# A helical minibinder at the surface of an acyl carrier protein

A serine at the entrance to a helix, where acyl carrier proteins typically carry their phosphopantetheine arm, marks the site considered here. The target is an acyl carrier protein from Prevotellaceae, and the binder is a 93-residue minibinder. All structures and outcomes below come from a computational model and, however plausible, have not been confirmed by measurement.

Target sequence: MSRQQEIAQIVLEILEEPISEKSINEIINSQNITDMGMTSLNMVMFIVELENKYDCKIDITGLCTKDMHTVAGWCKLIDKVITK

Starting binder sequence: SLFERIREKLQRFVDNITSEEDIEFFVDAASEIVERHRRARAEGTALSEEYRALFKDLIPLFPRLAEEFDLRDDRRFNRVRRQVEAEAELLRQ

Co-folded model of the target and the binder:
């Protein structure tokens, strides 16, 4: 429904975790999704899935930053990419 | 396919690496690919062609990074490189 919920669902799918309202909220509220298993390969796969969902291209160069640790950070990036 | 997209993203990432943090990201990703392939082999669910193509694309990236960033003596970098090469060798059948 919301962008944050959509992105959190993709995180859960990458992590192969059950999808529920409780787990979605846990991901949305996480201060660092890498602590939950969004590692380097999972991050690459996550980016690919975001590109598929939002029909966009996400430049991976330099994306090893703190902005990529939260659902809110990804929401901002996606919103910028698709509204331009 | 997912594997093709992963290969493309990793190749582009390596082409634009600028920091030790970027190198660590790549080495971590390669290590996870090795681990996933080992699990797939143990479970008998091989995506052999997909993994073969992925390892084939990964292998040449290691000497490029080693030369550019002086990693020829880096223990973890070389350990992961050797693991990638070993997994690739298993698929050469």
């Amino acid at each position: 429904m919301s962008r944050q919920q959509e992105i959190a669902q993709i995180v859960l799918e990458i992590l192969e975790e059950p999808i529920s309202e409780k787990s979605i909220n846990e991901i949305i509220n996480s201060q660092n999704i890498t602590d939950m298993g969004m590692t380097s390969l999972n991050m690459v796969m996550f980016i690919v899935e975001l590109e598929n969902k939002y029909d966009c291209k996400i430049d991976i160069t330099g994306l090893c930053t703190k902005d990529m640790h939260t659902v809110a950070g990804w929401c901002k990036l996606i919103d910028k990419v698709i509204t331009k | 396919s997912l594997f093709e997209r992963i290969r493309e993203k990793l190749q582009r990432f390596v082409d634009n690496i600028t920091s030790e943090e970027d190198i660590e990201f790549f080495v971590d990703a390669a290590s996870e690919i090795v681990e996933r392939h080992r699990r797939a082999r143990a479970e008998g669910t091989a995506l052999s062609e997909e993994y073969r193509a992925l390892f084939k694309d990964l292998i040449p990236l290691f000497p490029r990074l080693a030369e550019e960033f002086d990693l020829r003596d880096d223990r973890r970098f070389n350990r992961v490189r050797r693991q990638v090469e070993a997994e690739a060798e298993l698929l050469r059948q």

The serine, target Ser40, leads into a helix that displays nonpolar Leu41, Val44, Met45 and Val48, followed by acidic Glu49 and Glu51. A neighboring target loop carries Asp59, Ile60 and Thr61. The binder's first helix lies across this helix and loop, while its second covers target Ser40 and Leu41. Every edit is made in the binder, and each trial is compared with the best design so far.

## The second helix and its neighbors

Trial 1 combines p.Asp22Ile, p.Phe25Thr, p.Ala29Val and p.Arg36Trp, and predicted affinity falls sharply. The variant cannot be placed reliably on the target. In the starting design, binder Phe25 rests against target Ser40, Met43, Val44 and Cys64, and binder Arg36 hydrogen-bonds to target Asn42. Losing both side chains may undermine the second helix's hold.

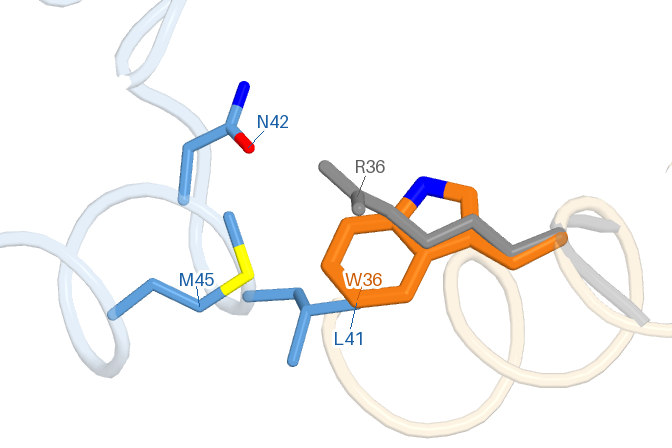
The p.Arg36Trp edit, overlaid on the earlier pose, with the old side chain gray, the new one orange, and target Leu41, Asn42 and Met45 blue. These views use one predicted model apiece and draw its polar contacts as dashes; the discussion ignores those that don't recur across predictions.

Trial 2 pairs p.Phe25Tyr with p.Ala29Gly and comes out far behind in the prediction, with no dependable binding geometry. Tyrosine adds a hydroxyl in largely nonpolar surroundings. Glycine removes the methyl group that meets target Ser40 and Leu41, and it also tends to destabilize helices. Either could be responsible.

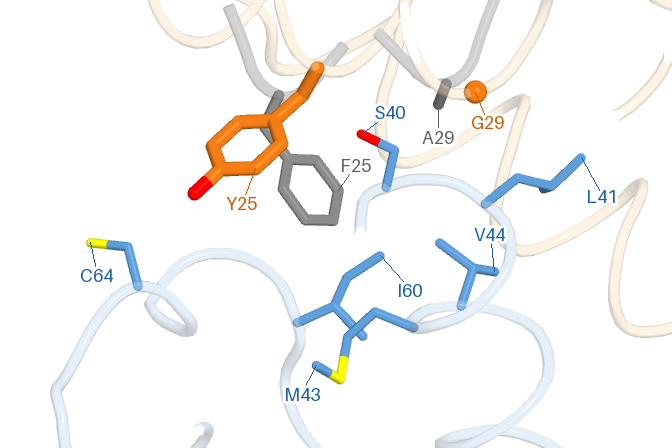
The p.Phe25Tyr and p.Ala29Gly edits beside target Ser40, Leu41, Met43 and Val44.

In trial 3, p.Leu2Glu, p.Phe25Tyr, p.Glu32Ile and p.Arg36Asn are predicted to weaken binding greatly. The new contacts are uncertain, but a charge replaces the first-helix leucine that touches target Val48, and shorter side chains replace two that reach target Leu41. The recurring tyrosine is suspect, although it is never tested alone.

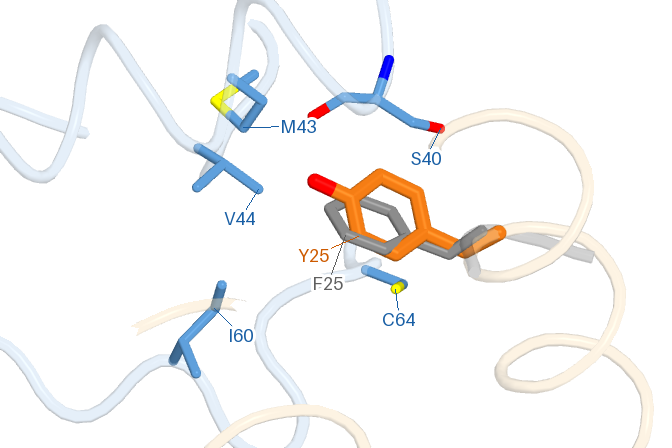
The p.Phe25Tyr edit, overlaid on the earlier pose, near target Met43, Val44, Ile60 and Cys64.

Trial 4 introduces p.Arg5Tyr, p.Glu21Arg, p.Glu32Tyr and p.Arg36Val, a set strongly disfavored by the calculation. No convincing complex emerges. Binder Arg5, on the first helix, originally forms a salt bridge with target Glu51 and a hydrogen bond with target Asn52. Tyrosine cannot supply that charge, nor can valine replace binder Arg36 as a hydrogen-bond donor, so lost polar contacts may contribute.

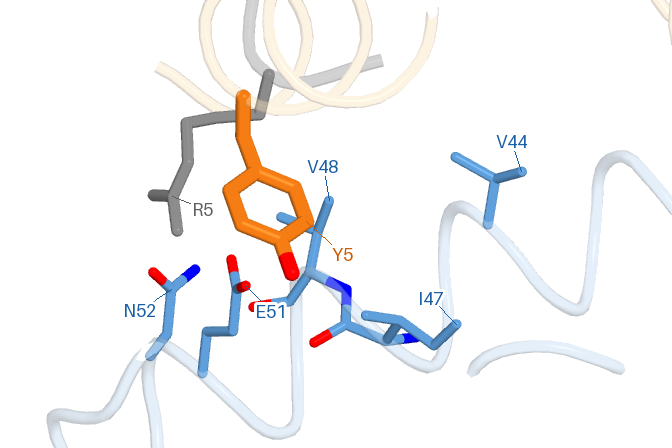
The p.Arg5Tyr edit, overlaid on the earlier pose, near target Val48, Glu51 and Asn52.

With p.Phe13Pro and p.Ala29Leu in trial 5, computed binding goes down steeply, and the binder's placement becomes uncertain. Proline removes a ring that lies against target Ile60 and Cys64 and probably distorts the first helix. Leucine may also be too long for the space that binder Ala29 occupies.

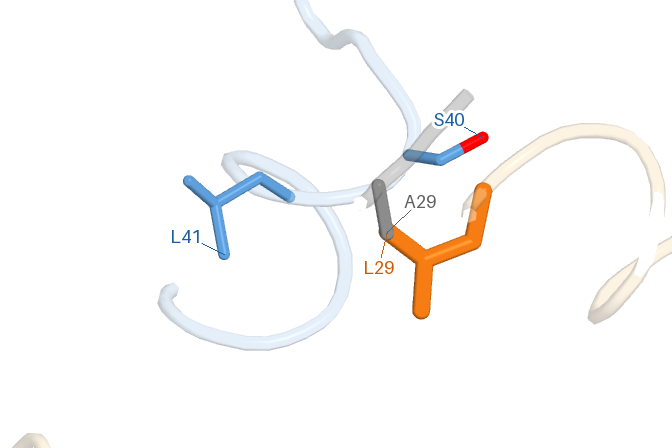
The p.Ala29Leu edit beside target Ser40 and Leu41.

Trial 6 makes p.Ile6Lys and p.Asp22Val, and predicted affinity falls a long way, leaving no trustworthy arrangement of the chains. Binder Ile6 sits among target Leu41, Val44 and Met45, whereas binder Asp22 only grazes target Cys64. The cost of burying a lysine's charge on that nonpolar patch is the likelier explanation.

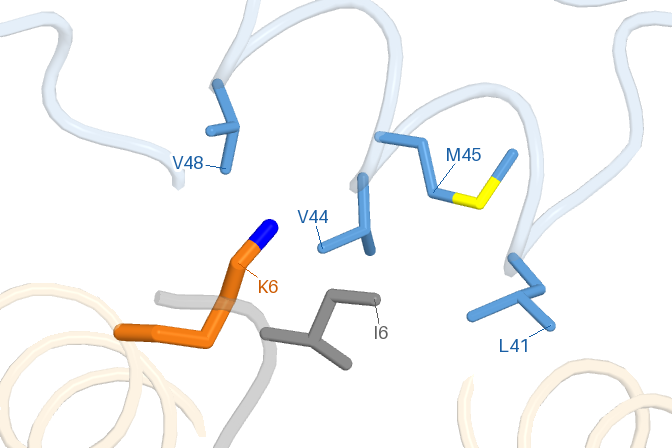
The p.Ile6Lys edit, overlaid on the earlier pose, near target Leu41, Val44, Met45 and Val48.

Trial 7, with p.Glu21Ser and p.Ala29Gly, comes out far behind in the prediction and yields no reliable complex. Binder Glu21 hardly reaches target Cys64, so suspicion falls on the glycine shared with trial 2, which may loosen the helix where it crosses target Ser40 and Leu41.

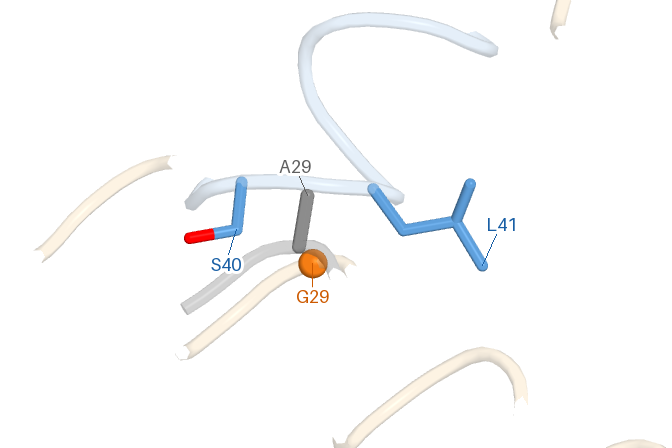
The p.Ala29Gly edit beside target Ser40 and Leu41.

In trial 8, p.Arg5Val and p.Phe25Gln are predicted to weaken binding severely. The model cannot settle the binder's position. Valine gives up the salt bridge to target Glu51, and glutamine offers a polar amide to target Met43 and Val44, so both helices plausibly lose support.

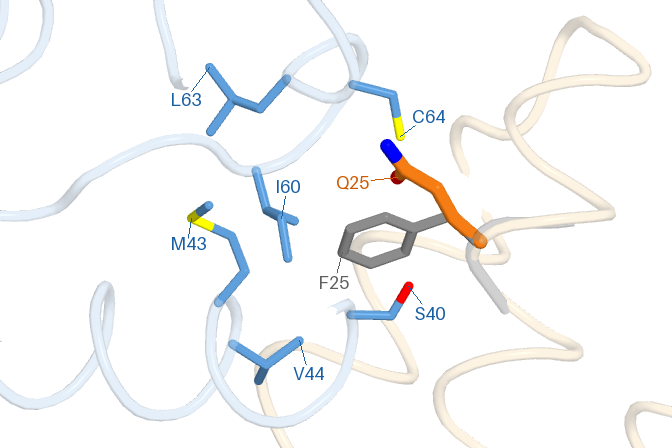
The p.Phe25Gln edit, overlaid on the earlier pose, near target Met43, Val44, Ile60 and Cys64.

Trial 9 pairs p.Ala29Thr with p.Glu32Leu, and computed binding goes down. The threonine hydrogen-bonds to target Ser40, and the leucine adds target Thr39 to the existing Leu41 contact. Elsewhere, however, binder Ile6, Lys9 and Phe25 lose touch with target Leu41, Val44 and Met43, respectively. These losses appear to outweigh the local gains.

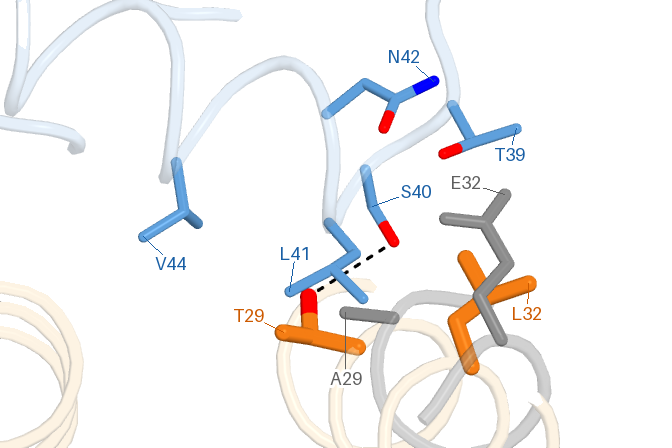
The p.Ala29Thr and p.Glu32Leu edits beside target Thr39, Ser40 and Leu41.

## The first helix along the target's helical face

In trial 10, p.Arg5Phe and p.Glu21Arg are disfavored by the calculation. The phenylalanine still meets target Val48 but forfeits the polar links to target Glu51 and Asn52. The new arginine reaches target Cys64, while binder Phe25 loses target Met43. Nonpolar contact alone seems an incomplete substitute for binder Arg5, and the starting design remains the best design so far.

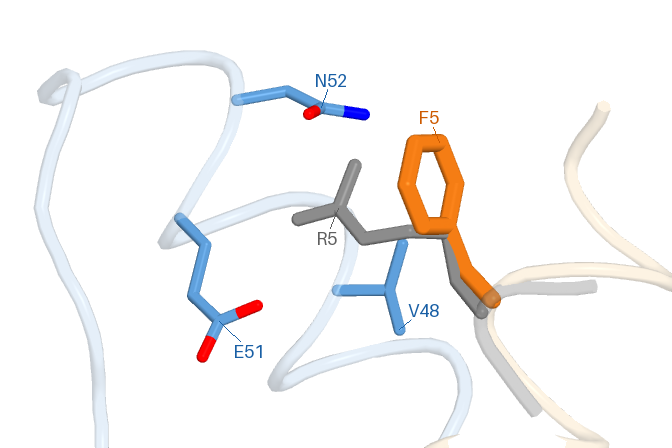
The p.Arg5Phe edit beside target Val48, Glu51 and Asn52.

Trial 11 pairs p.Lys9Phe with p.Glu32Asp, and predicted affinity rises. Binder Lys9 originally touches target Val44, pairs with Glu51 and hydrogen-bonds to the Ile58 backbone. The phenylalanine instead nestles among target Val44, Ile47, Val48 and Ile60, a nonpolar pocket well suited to a ring. On the second helix, the shorter aspartate keeps its contact with target Leu41 and gains hydrogen bonds to the Ser40 and Leu41 backbone, where the start of a helix typically offers free amide groups.

The charge pairs also rearrange: binder Arg12 leaves target Asp59 and takes over target Glu51 from binder Arg5. Either edit could account for the gain, and both are carried forward.

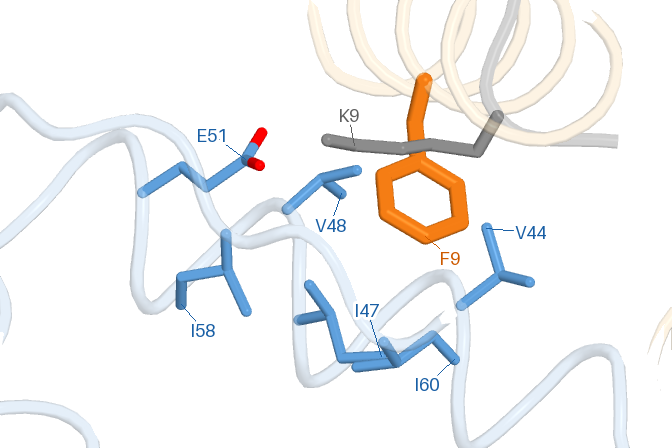
The p.Lys9Phe edit among target Val44, Ile47, Val48, Glu51, Ile58 and Ile60.

Trial 12 makes p.Ile6Val and p.Asp22Asn and comes out ahead in the prediction. Valine preserves the nonpolar contact with target Val44. Binder residue 22, which by now lies against target Thr61, moves its hydrogen bond from the target's Gly62 backbone to that of Thr61. Binder Leu2 also gains target Met45, and binder Asp32 bonds to target Thr39, suggesting a closer overall fit. Both edits are kept.

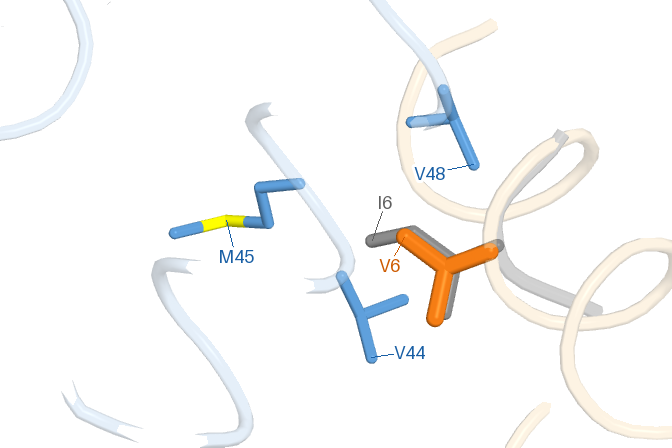
The p.Ile6Val edit beside target Val44, Met45 and Val48.

With p.Leu2Phe and p.Arg12Gln in trial 13, computed binding goes down sharply. The ring meets target Met45 and Val48, where leucine meets Met45 and Glu49, and the glutamine trades the salt bridge with target Glu51 for contact with Ile60. The binder shifts, and although its Arg5 switches from target Glu49 to Glu51, its Phe9 loses target Val48. Added bulk, lost charge or both may unseat the first helix.

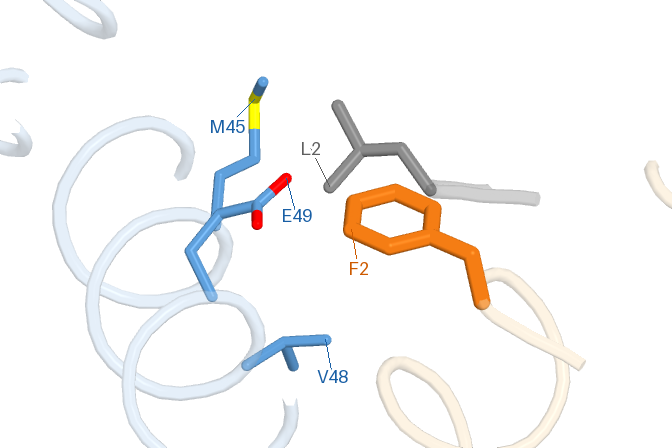
The p.Leu2Phe edit beside target Met45, Val48 and Glu49.

## The target loop and the flanks of the site

Trial 14 introduces p.Ile17Phe and p.Glu21Tyr, which are strongly disfavored by the calculation. Binder loop residue 17 only brushes target Thr61 in either form, while the second-helix tyrosine makes fuller contact with target Thr65. These contacts do not explain the large loss.

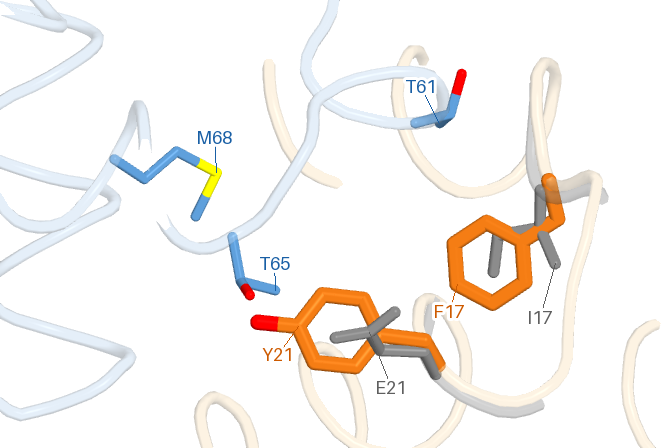
The p.Glu21Tyr and p.Ile17Phe edits near target Thr61, Thr65 and Met68.

In trial 15, p.Leu10Tyr and p.Asn16Arg are predicted to weaken binding. On the first helix, the tyrosine reaches target Val44, and the arginine forms a salt bridge with target Asp59 but lacks the earlier backbone hydrogen bond to target Thr61. Binder Phe25 and Ala29 lose target Ser40, and binder Asp32 loses its bond to target Thr39, so the new contacts may come at the second helix's expense.

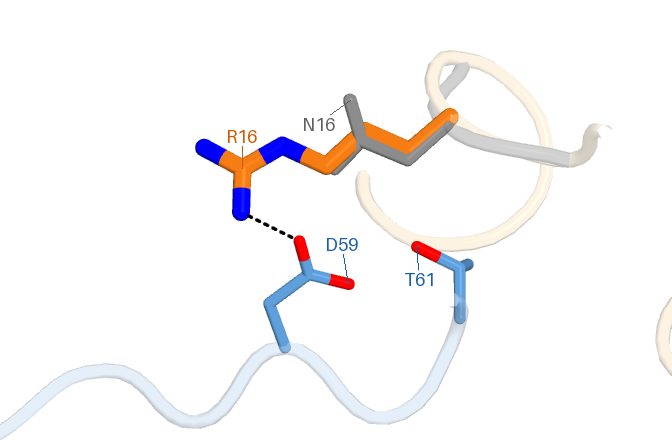
The p.Asn16Arg edit beside target Asp59 and Thr61.

Trial 16 combines p.Phe25Leu and p.Asp32Ser, and predicted affinity is essentially unchanged. Leucine gives up most of the ring's contacts and only skims target Ile60. Serine retains hydrogen bonds to target Thr39 and the Leu41 backbone, suggesting that another small polar residue can serve here. The contacts leave unclear why the pair tolerates losing the ring. Neither edit is kept.

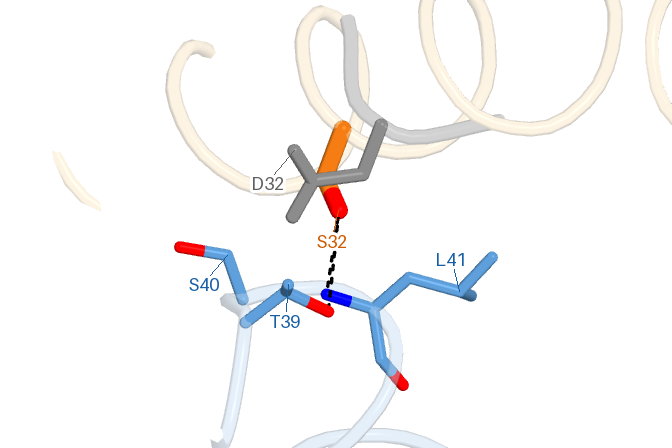
The p.Asp32Ser edit beside target Thr39, Ser40 and Leu41.

Trial 17, comprising p.Arg5Phe, p.Phe13Leu, p.Asp28Tyr and p.Ile33Val, comes out far behind in the prediction, without a credible bound arrangement. The edits remove a salt bridge to target Glu49, shrink the side chains covering target Ile60 and Leu41, and add bulk near target Ser40. Their individual costs cannot be separated.

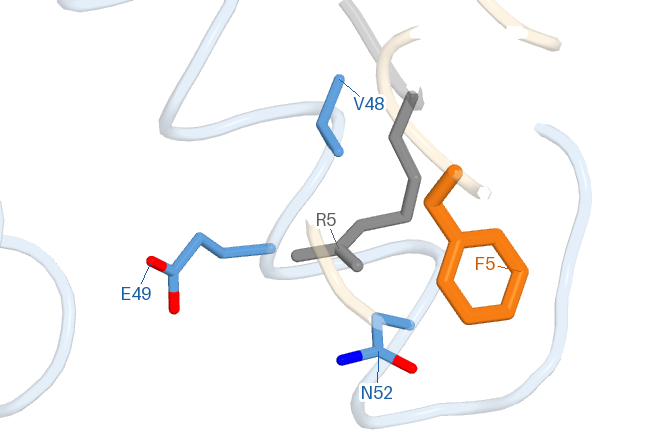
The p.Arg5Phe edit beside target Val48, Glu49 and Asn52.

In trial 18, p.Leu2Arg, p.Thr18Arg, p.Ala29Val and p.Ser48Ala are predicted to strengthen binding. Binder Arg2 keeps leucine's contacts with target Met45 and Glu49 and adds a salt bridge to the latter. In the binder's loop, where threonine scarcely reaches the target, Arg18 pairs with target Asp59 and hydrogen-bonds to target Thr61. Binder Val29 extends alanine's contact with target Ser40 to Leu41 and Val44, while binder residue 48 makes no lasting contact in either form.

Charge pairing and fuller packing probably outweigh the hydrogen bonds that binder Asp32 loses to target Thr39 and Ser40. The same valine appears in trial 1, which suggests that its companions or surroundings matter to that result. All four edits are carried forward.

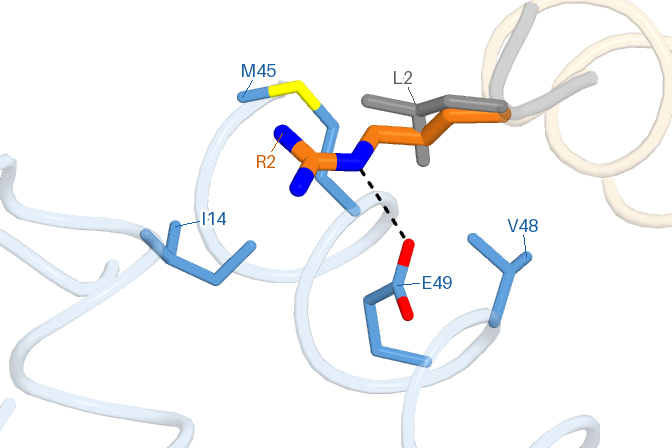
The p.Leu2Arg edit near target Ile14, Met45, Val48 and Glu49.

## The interface as a whole

The design from trial 18 is the overall best and is far ahead of the start in predicted binding. It accumulates the edits of trials 11, 12 and 18.

Final binder sequence: SRFERVREFLQRFVDNIRSEENIEFFVDVASDIVERHRRARAEGTALAEEYRALFKDLIPLFPRLAEEFDLRDDRRFNRVRRQVEAEAELLRQ

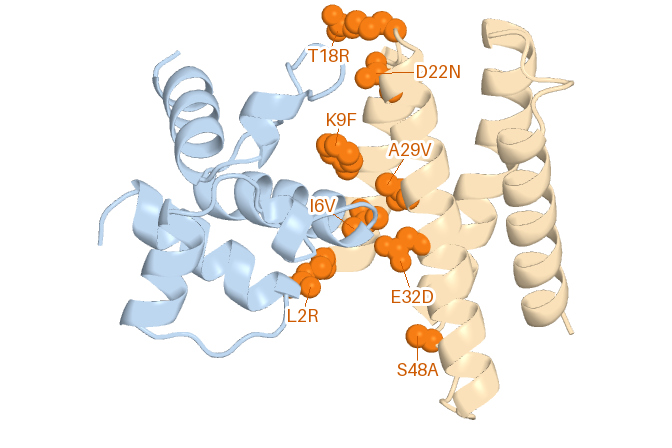
The final complex, with the target pale blue, the binder pale orange, and side chains that differ from the start as orange spheres.

Because every trial changes several residues, preferences at single positions remain inferences. The predictions favor a nonpolar center, with binder Phe9 in the pocket formed by target Val44, Ile47, Val48 and Ile60. Around it they favor compact valines at binder positions 6 and 29 and larger nonpolar side chains at 13, 25 and 33, with leucine tolerated at 25 alongside serine at 32.

At the edges, the predictions favor short hydrogen-bonding residues: aspartate or serine at binder position 32 for the start of the target helix, and asparagines at 16 and 22 for target Thr61. Arginines at binder positions 2, 12 and 18 complement target Glu49, Glu51 and Asp59, while those at 5 and 36 lie over nonpolar residues and reach target Asn52 and Asn42.

The predictions disfavor combinations that put glycine or proline in the contacting helices, a charge at binder position 6, a polar group at 25 or extra aromatic bulk at the rim, as well as those that remove the arginines at 5, 12 or 36.